Interviewer: What surface of the target does this binder cover?

Designer: A mostly helical one, where aromatic and aliphatic side chains lie among charged residues. It belongs to an XRE family transcriptional regulator from Pseudomonadota, possibly just one domain of the protein.

Interviewer: The target's sequence is: MADIDEARRKAMSLLEREAGGPVAAAKRAGMGYAQWVNLRSGAADSRTGKPRGMRKQTARKIESAFGRDEGWLDYADLVEDLDVGLHKSDVEFELVKEAWAVAGPNSRIQVLTWARATLAAYRDKGRS

The starting minibinder, 64 residues long, is: SNFLAQFSYAQLYFTLYTLDERANELKDEIEENGGKGTEEEQEELREVQEVIEMIEDYLIENPQ

The predicted pose of the binder on its target:
Amino acid sequence: MADIDEARRKAMSLLEREAGGPVAAAKRAGMGYAQWVNLRSGAADSRTGKPRGMRKQTARKIESAFGRDEGWLDYADLVEDLDVGLHKSDVEFELVKEAWAVAGPNSRIQVLTWARATLAAYRDKGRS
Amino acid sequence: SNFLAQFSYAQLYFTLYTLDERANELKDEIEENGGKGTEEEQEELREVQEVIEMIEDYLIENPQ
């Protein structure tokens, strides 16, 4: 294993399998889906920030949420029998992040408009 | 929810990511104002979080 960030990303894939998917894993860890995706993919390392790995407090939070010993994220691939391959979710995470990066303000406004309309429709159904 | 079943997983994942990023932007703006955002910011955050929860619950119950 070449670096700590890659080891942690592989360990997160194990947690996704345990939780039943990346949304479930993020929720169990007490973080939003976008934060989980950014940590899981590592593609958030941009020129605007230092390419540091996951913060220690974040790693603690994840380990605790999944009942793992402190430090597990750093060493899971050394002590676990990992069946690591390219997961479909890895490809989907990169597509989502790339779409977000190239989406113009118009596309983001359309998503937010859809979300507000969806909530309104759901609340109208509940009033009946 | 059957309402969300009409959308593809790609649509739901992209929307969830977009909404969660927007929620984070709103939280940051509110914190920059000493924990008091405008009424519009507070209302948008609540609405965005409600849709986030709906999509998350659906995806947890219906994993790809």

How is each change judged?

Designer: Against the reference, the best design so far, on which each new design is built. Every structure and every effect on binding here is computed, not measured.

Interviewer: What does L16F do?

Designer: L16, in the binder's first helix, rests against the target's V23 and Y33. With phenylalanine, predicted binding is much weaker, and no reliable bound arrangement emerges. The ring may be too bulky for the space leucine fills.

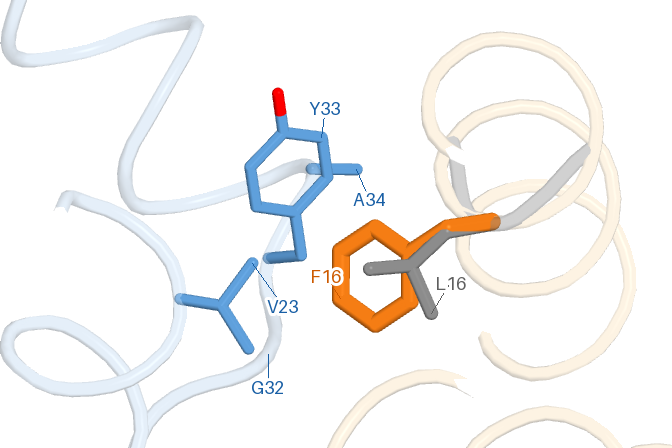
L16F laid onto the reference pose, with the old side chain gray, the new one orange and target residues V23, G32, Y33 and A34 blue. These views use one predicted model apiece and draw its polar contacts as dashes; the text counts only contacts that most of the models share.

Interviewer: What about E47Q/V51Q/P63R?

Designer: In the binder's second helix, E47 forms a salt bridge with target R116 and touches L119, while V51 lies against target A115 and L119. Binder loop residue P63 grazes target G20. The predicted effect is negative, and the binder's placement becomes uncertain. Losing a charge pair or putting an amide on a nonpolar patch could each contribute.

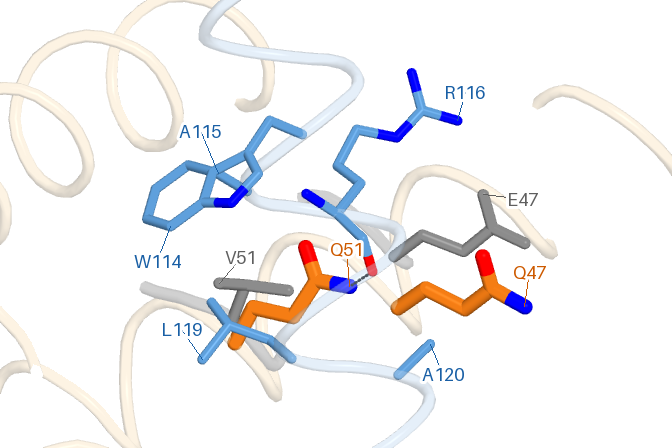
V51Q and E47Q beside target A115, R116 and L119.

Interviewer: And L16N/V51T?

Designer: L16 covers the target's V23 and Y33, and V51 its A115 and L119. The pair is expected to reduce affinity greatly. There is no dependable complex to inspect, but both changes put polar groups at hydrophobic contacts, where shedding water is probably costly.

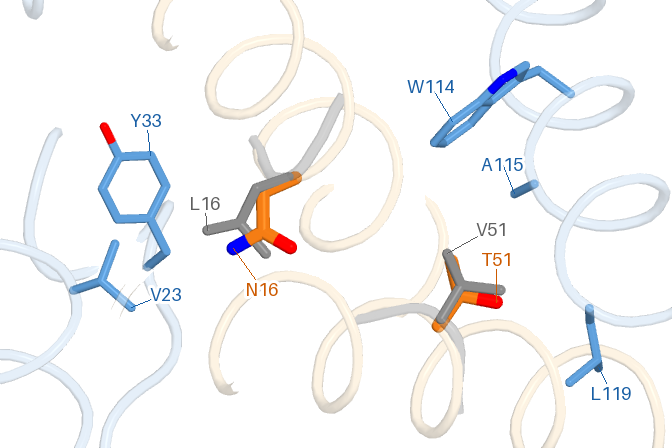
V51T and L16N laid onto the reference pose, with target V23, Y33, A115 and L119.

Interviewer: How does T15R/D20S/G37N fare?

Designer: In the first helix, T15 touches target W114, and D20 sits against target G32 and A34, hydrogen bonding to the latter's backbone. G37, in a binder loop, has no lasting contact. This design is predicted to be very harmful, leaving the binding mode unresolved. Arginine might crowd the tryptophan, or serine might fall short of the backbone.

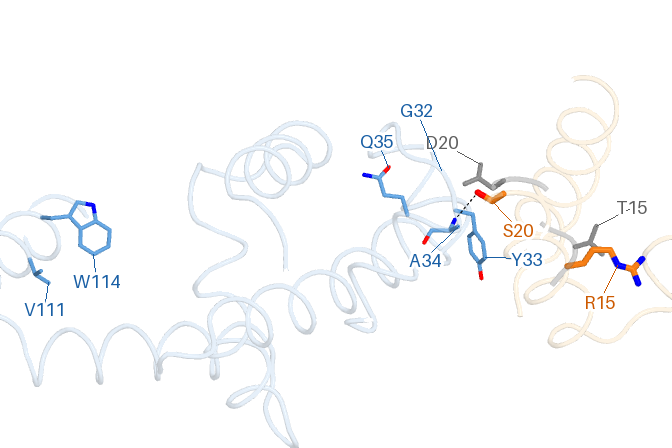
D20S and T15R with target G32, A34, V111 and W114.

Interviewer: What happens with E56R?

Designer: E56, in the second helix, touches target V23 and pairs with the charge of target K27. Predicted binding is far weaker, and the binder cannot be placed with confidence. The likely cause is that an attraction to the lysine becomes a repulsion. The starting design is still the reference.

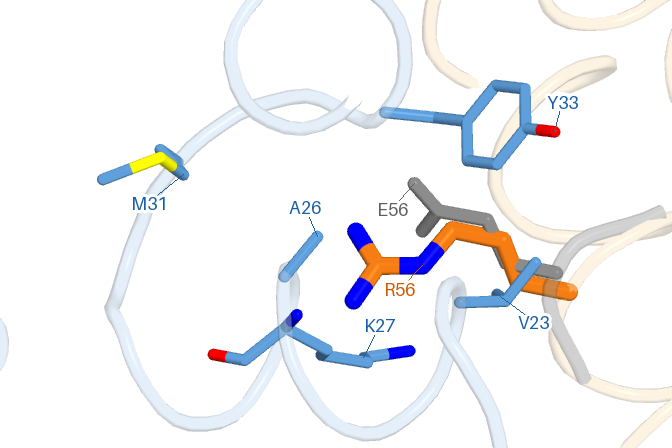
E56R laid onto the reference pose, near target V23, K27 and Y33.

Interviewer: What about F3Y/Y13F?

Designer: F3, in the binder's opening loop, leans on target T118, and Y13, in its first helix, on target V23 and Y33. The pair is expected to enhance affinity and becomes the reference. Y3 keeps target T118 and adds A121, while F13 retains the same partners. Broader contact from the loop may help, as may removing a hydroxyl from a nonpolar site, but their shares cannot be separated.

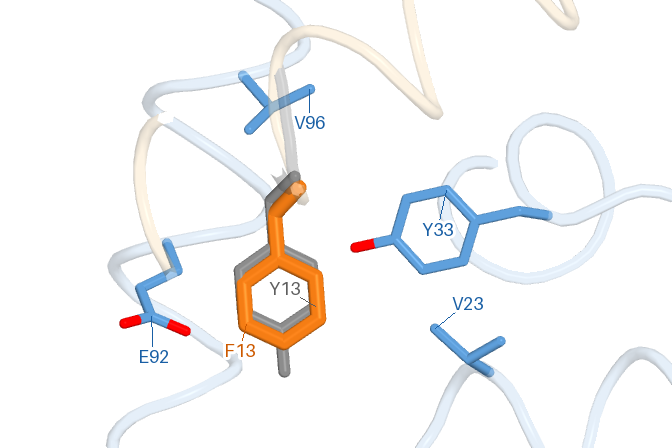
Y13F among target V23, Y33, E92 and V96.

Interviewer: What comes of E25A/E44N/I55E?

Designer: In this reference, first-helix E25 forms a salt bridge with target R108. In the second helix, E44 brushes target L112 and R116, and I55 rests on target W114. The predicted effect is negative. None of the new residues holds a contact, and the binder shifts, separating its Y3, F7 and F14 from target T118, W114 and A99, respectively. A charge beside the tryptophan and the lost salt bridge are both plausible causes.

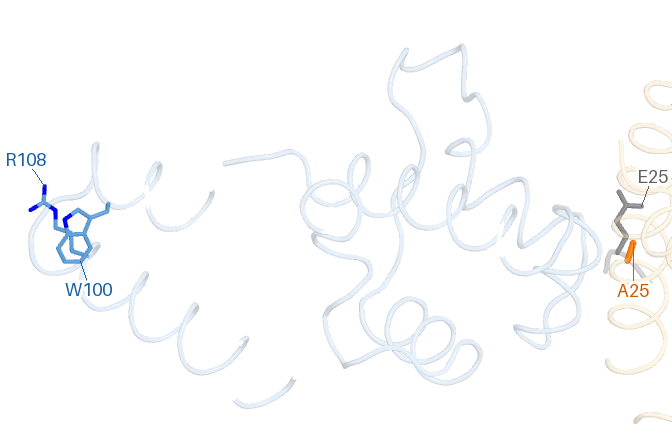
E25A with target W100 and R108.

Interviewer: And F13Y/T18L?

Designer: F13 meets target V23 and Y33, while T18, further along the same helix, meets target W100 and V111. Predicted binding is weaker. Y13 adds target P22, and binder E56 gains a salt bridge to target K27, but L18 loses target V111 and binder L16 loses target V23. Leucine may fit poorly in threonine's place, or the restored hydroxyl may carry a cost.

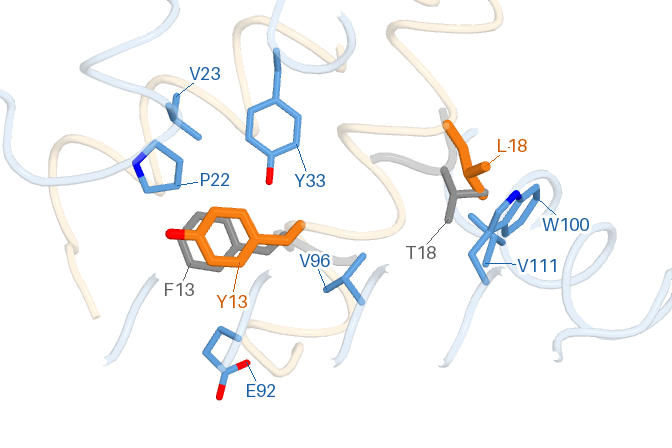
F13Y and T18L with target P22, V23, Y33, W100 and V111.

Interviewer: What does T15Y do?

Designer: T15 lies against target W114. The change is predicted to be helpful and is carried forward. Tyrosine keeps that contact and also reaches target V111, so its ring probably covers more of this hydrophobic patch.

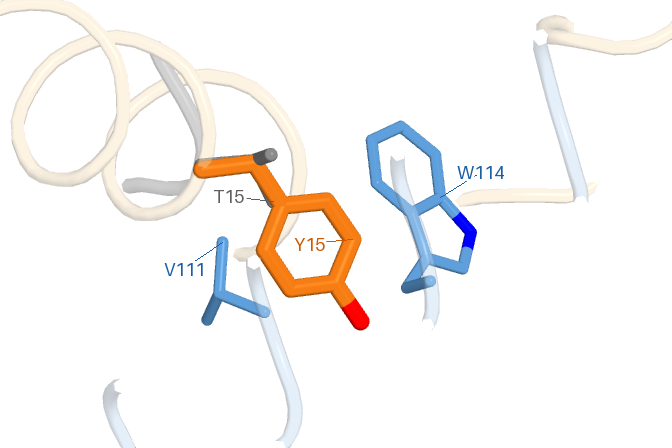
T15Y beside target V111 and W114.

Interviewer: How about F13V/Y15T/I55L?

Designer: In the current reference, F13 touches target E92, Y15 touches target V111 and W114, and I55 also meets W114. Predicted binding is stronger, making this the new reference. V13 contacts target Y33 and E92, T15 and L55 both contact W114, binder Y9 gains packing and a hydrogen bond with E92, and binder E47 settles against target R116. The smaller valine may make room for Y9. Since tyrosine alone was favored at position 15, the other changes may be outweighing its removal.

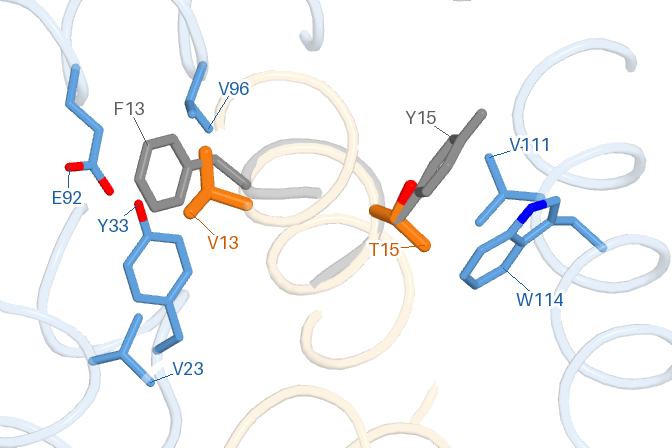
F13V and Y15T with target Y33, E92, V111 and W114.

Interviewer: What happens with V13D?

Designer: V13 sits against target Y33 and E92. Aspartate is expected to reduce affinity sharply. It hydrogen bonds to Y33, and binder D20 gains a bond to that residue's backbone, but the binder shifts and its Y3 leaves target T118, A121 and Y122. Repulsion from E92 is a likely reason, and the new hydrogen bonds apparently cannot compensate.

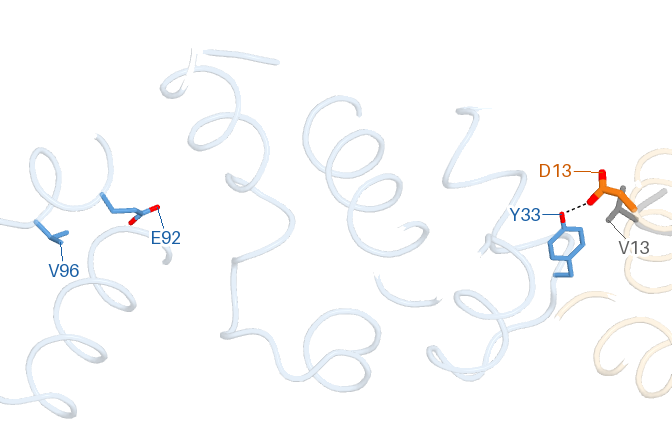
V13D beside target Y33, E92 and V96.

Interviewer: And R22L/L55I?

Designer: The binder's R22, in the first helix, now has no persistent contact, while L55 rests on target W114. The predicted effect is strongly negative. L22 reaches target R108 and L112, I55 keeps W114, and binder E44 gains a salt bridge with target R116. However, binder Y3 and L4 lose target Y122, and V13 loses target E92. Isoleucine branches closer to the backbone than leucine and might disturb the packing, though either change could be responsible.

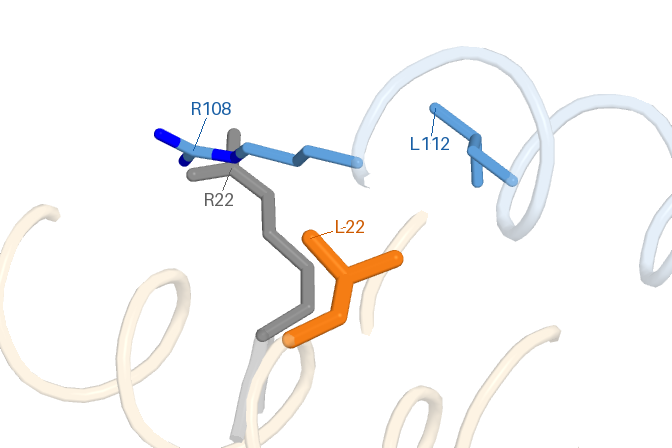
R22L with target R108 and L112.

Interviewer: What about Y3F/V13Y/G37D?

Designer: Y3 spans target T118, A121 and Y122, V13 meets target Y33 and E92, and G37 has no regular partner. Predicted binding is much weaker. F3 loses Y122, Y13 trades E92 for target V23, and D37 remains unengaged. Binder F14 gains target V111, but binder L4 loses Y122 and Y9 loses its hold on E92. That fits the idea that a large residue at position 13 obstructs Y9, without isolating it.

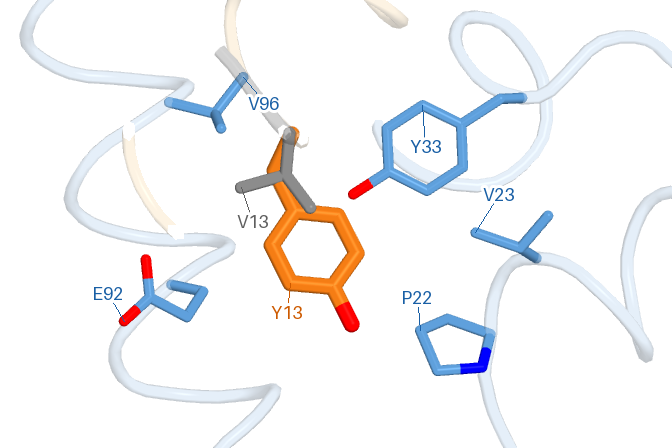
V13Y among target P22, V23, Y33 and E92.

Interviewer: How does L12V/T18I fare?

Designer: L12, in the first helix, only skims target W114, while T18 contacts target W100 and V111. Together they are predicted to be very harmful. V12 has no stable contact and I18 keeps both partners, so the local contacts explain little. Elsewhere, binder Y3 and L4 lose target Y122, and the salt bridge from binder E56 to target K27 disappears, perhaps reflecting a subtle change in fit.

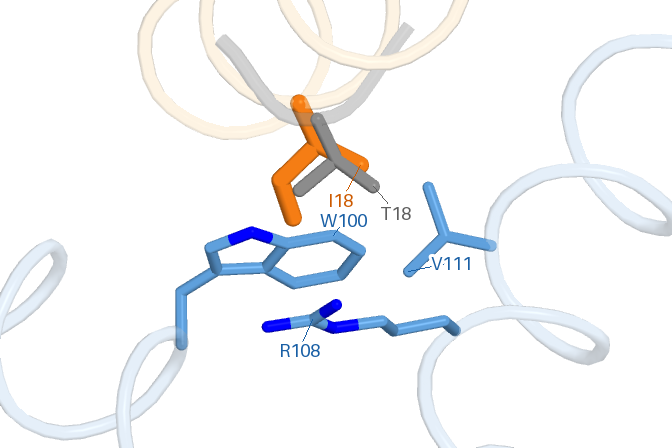
T18I with target W100, R108 and V111.

Interviewer: What comes of Y3H/F14Y/I60L?

Designer: Y3 lies on target T118, A121 and Y122, first-helix F14 on target A99 and W100, and second-helix I60 on target V23, A24 and K27. The combination is expected to reduce affinity greatly, and it yields no trustworthy complex. More polar rings or a reshaped aliphatic side chain could spoil the packing, but no single change can be blamed.

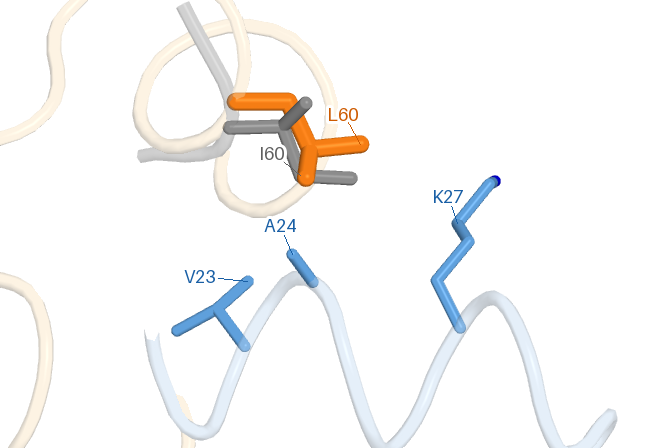
I60L beside target V23, A24 and K27.

Interviewer: What does Y9I do?

Designer: Y9, early in the first helix, lies against target E92 and hydrogen bonds to it. Predicted binding is far weaker with isoleucine, which makes no sustained contact. It lacks both the reach and the hydroxyl of tyrosine, so this single change suggests that the link to E92 matters considerably.

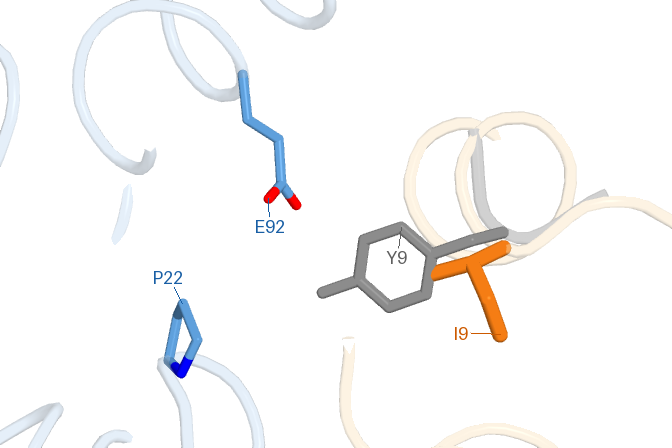
Y9I with target P22 and E92.

Interviewer: And Y9K/E21W?

Designer: Y9 has that same link to target E92. First-helix E21 touches target A34 and W100 and hydrogen bonds to target N38. The predicted effect is strongly negative, with no well-defined bound position. Lysine could in principle pair with E92 but may not replace the ring's packing, while tryptophan may crowd its site and forfeit the bond to N38.

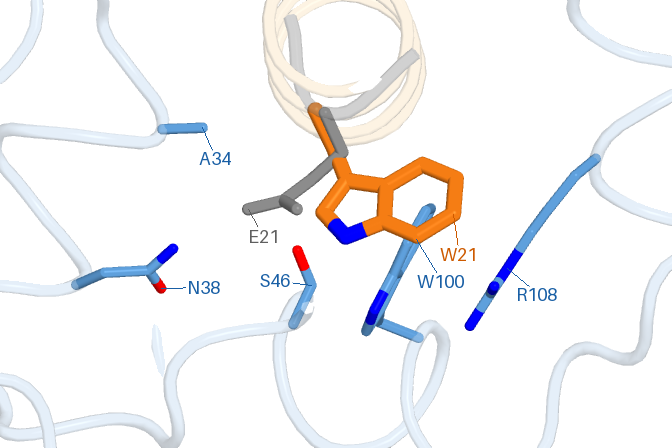
E21W among target A34, N38, W100 and R108.

Interviewer: Where does that leave the reference?

Designer: The best design overall is the one produced by F13V/Y15T/I55L. Its sequence is: SNYLAQFSYAQLVFTLYTLDERANELKDEIEENGGKGTEEEQEELREVQEVIEMLEDYLIENPQ

It differs from the start by F3Y/Y13V/I55L. Its predicted binding is much stronger than the starting design's, and its interface is modelled with confidence.

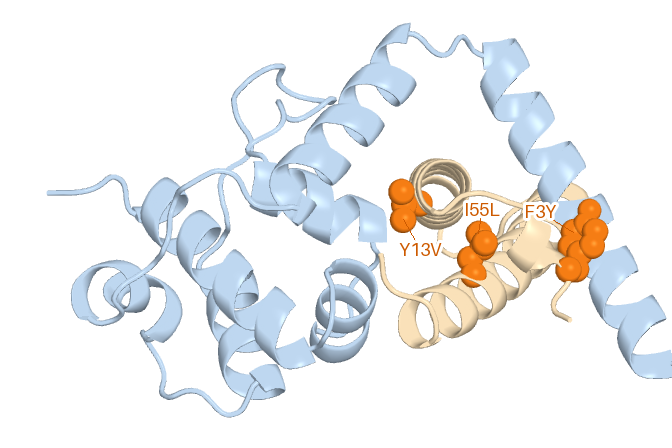
The whole final complex, with the target pale blue, the binder pale orange and the side chains that differ from the start as orange spheres.

Interviewer: What does this target want from a binder?

Designer: The predictions favor closely fitted hydrophobic contacts, supported by specific polar ones. In the binder's first helix, Y17 reaches across target Y33, A34, V37, V96, K97 and W100 and hydrogen bonds to N38, although no design tests its replacement. Around it, they favor tyrosine at binder position 9 for target E92, a small nonpolar residue at 13, phenylalanine at 14, leucine at 16 and threonine at 18. Binder D20 and E21 supply hydrogen bonds to the target's A34 backbone and N38. Position 15 accommodates threonine or tyrosine against target W114, with tyrosine favored in the one direct comparison.

In the second helix, the predictions favor nonpolar side chains at 51, 55 and 60, facing target L119, W114 and V23, respectively, and acidic ones at 47 and 56, facing target R116 and K27. In the opening loop, they favor Y3 and L4 lying against target Y122. Several of these preferences rest on combined changes and are less certain.

The clearest things to avoid, each predicted to be very harmful alone, are phenylalanine at 16, a negative charge at 13, a positive charge at 56 and isoleucine in place of the tyrosine at 9.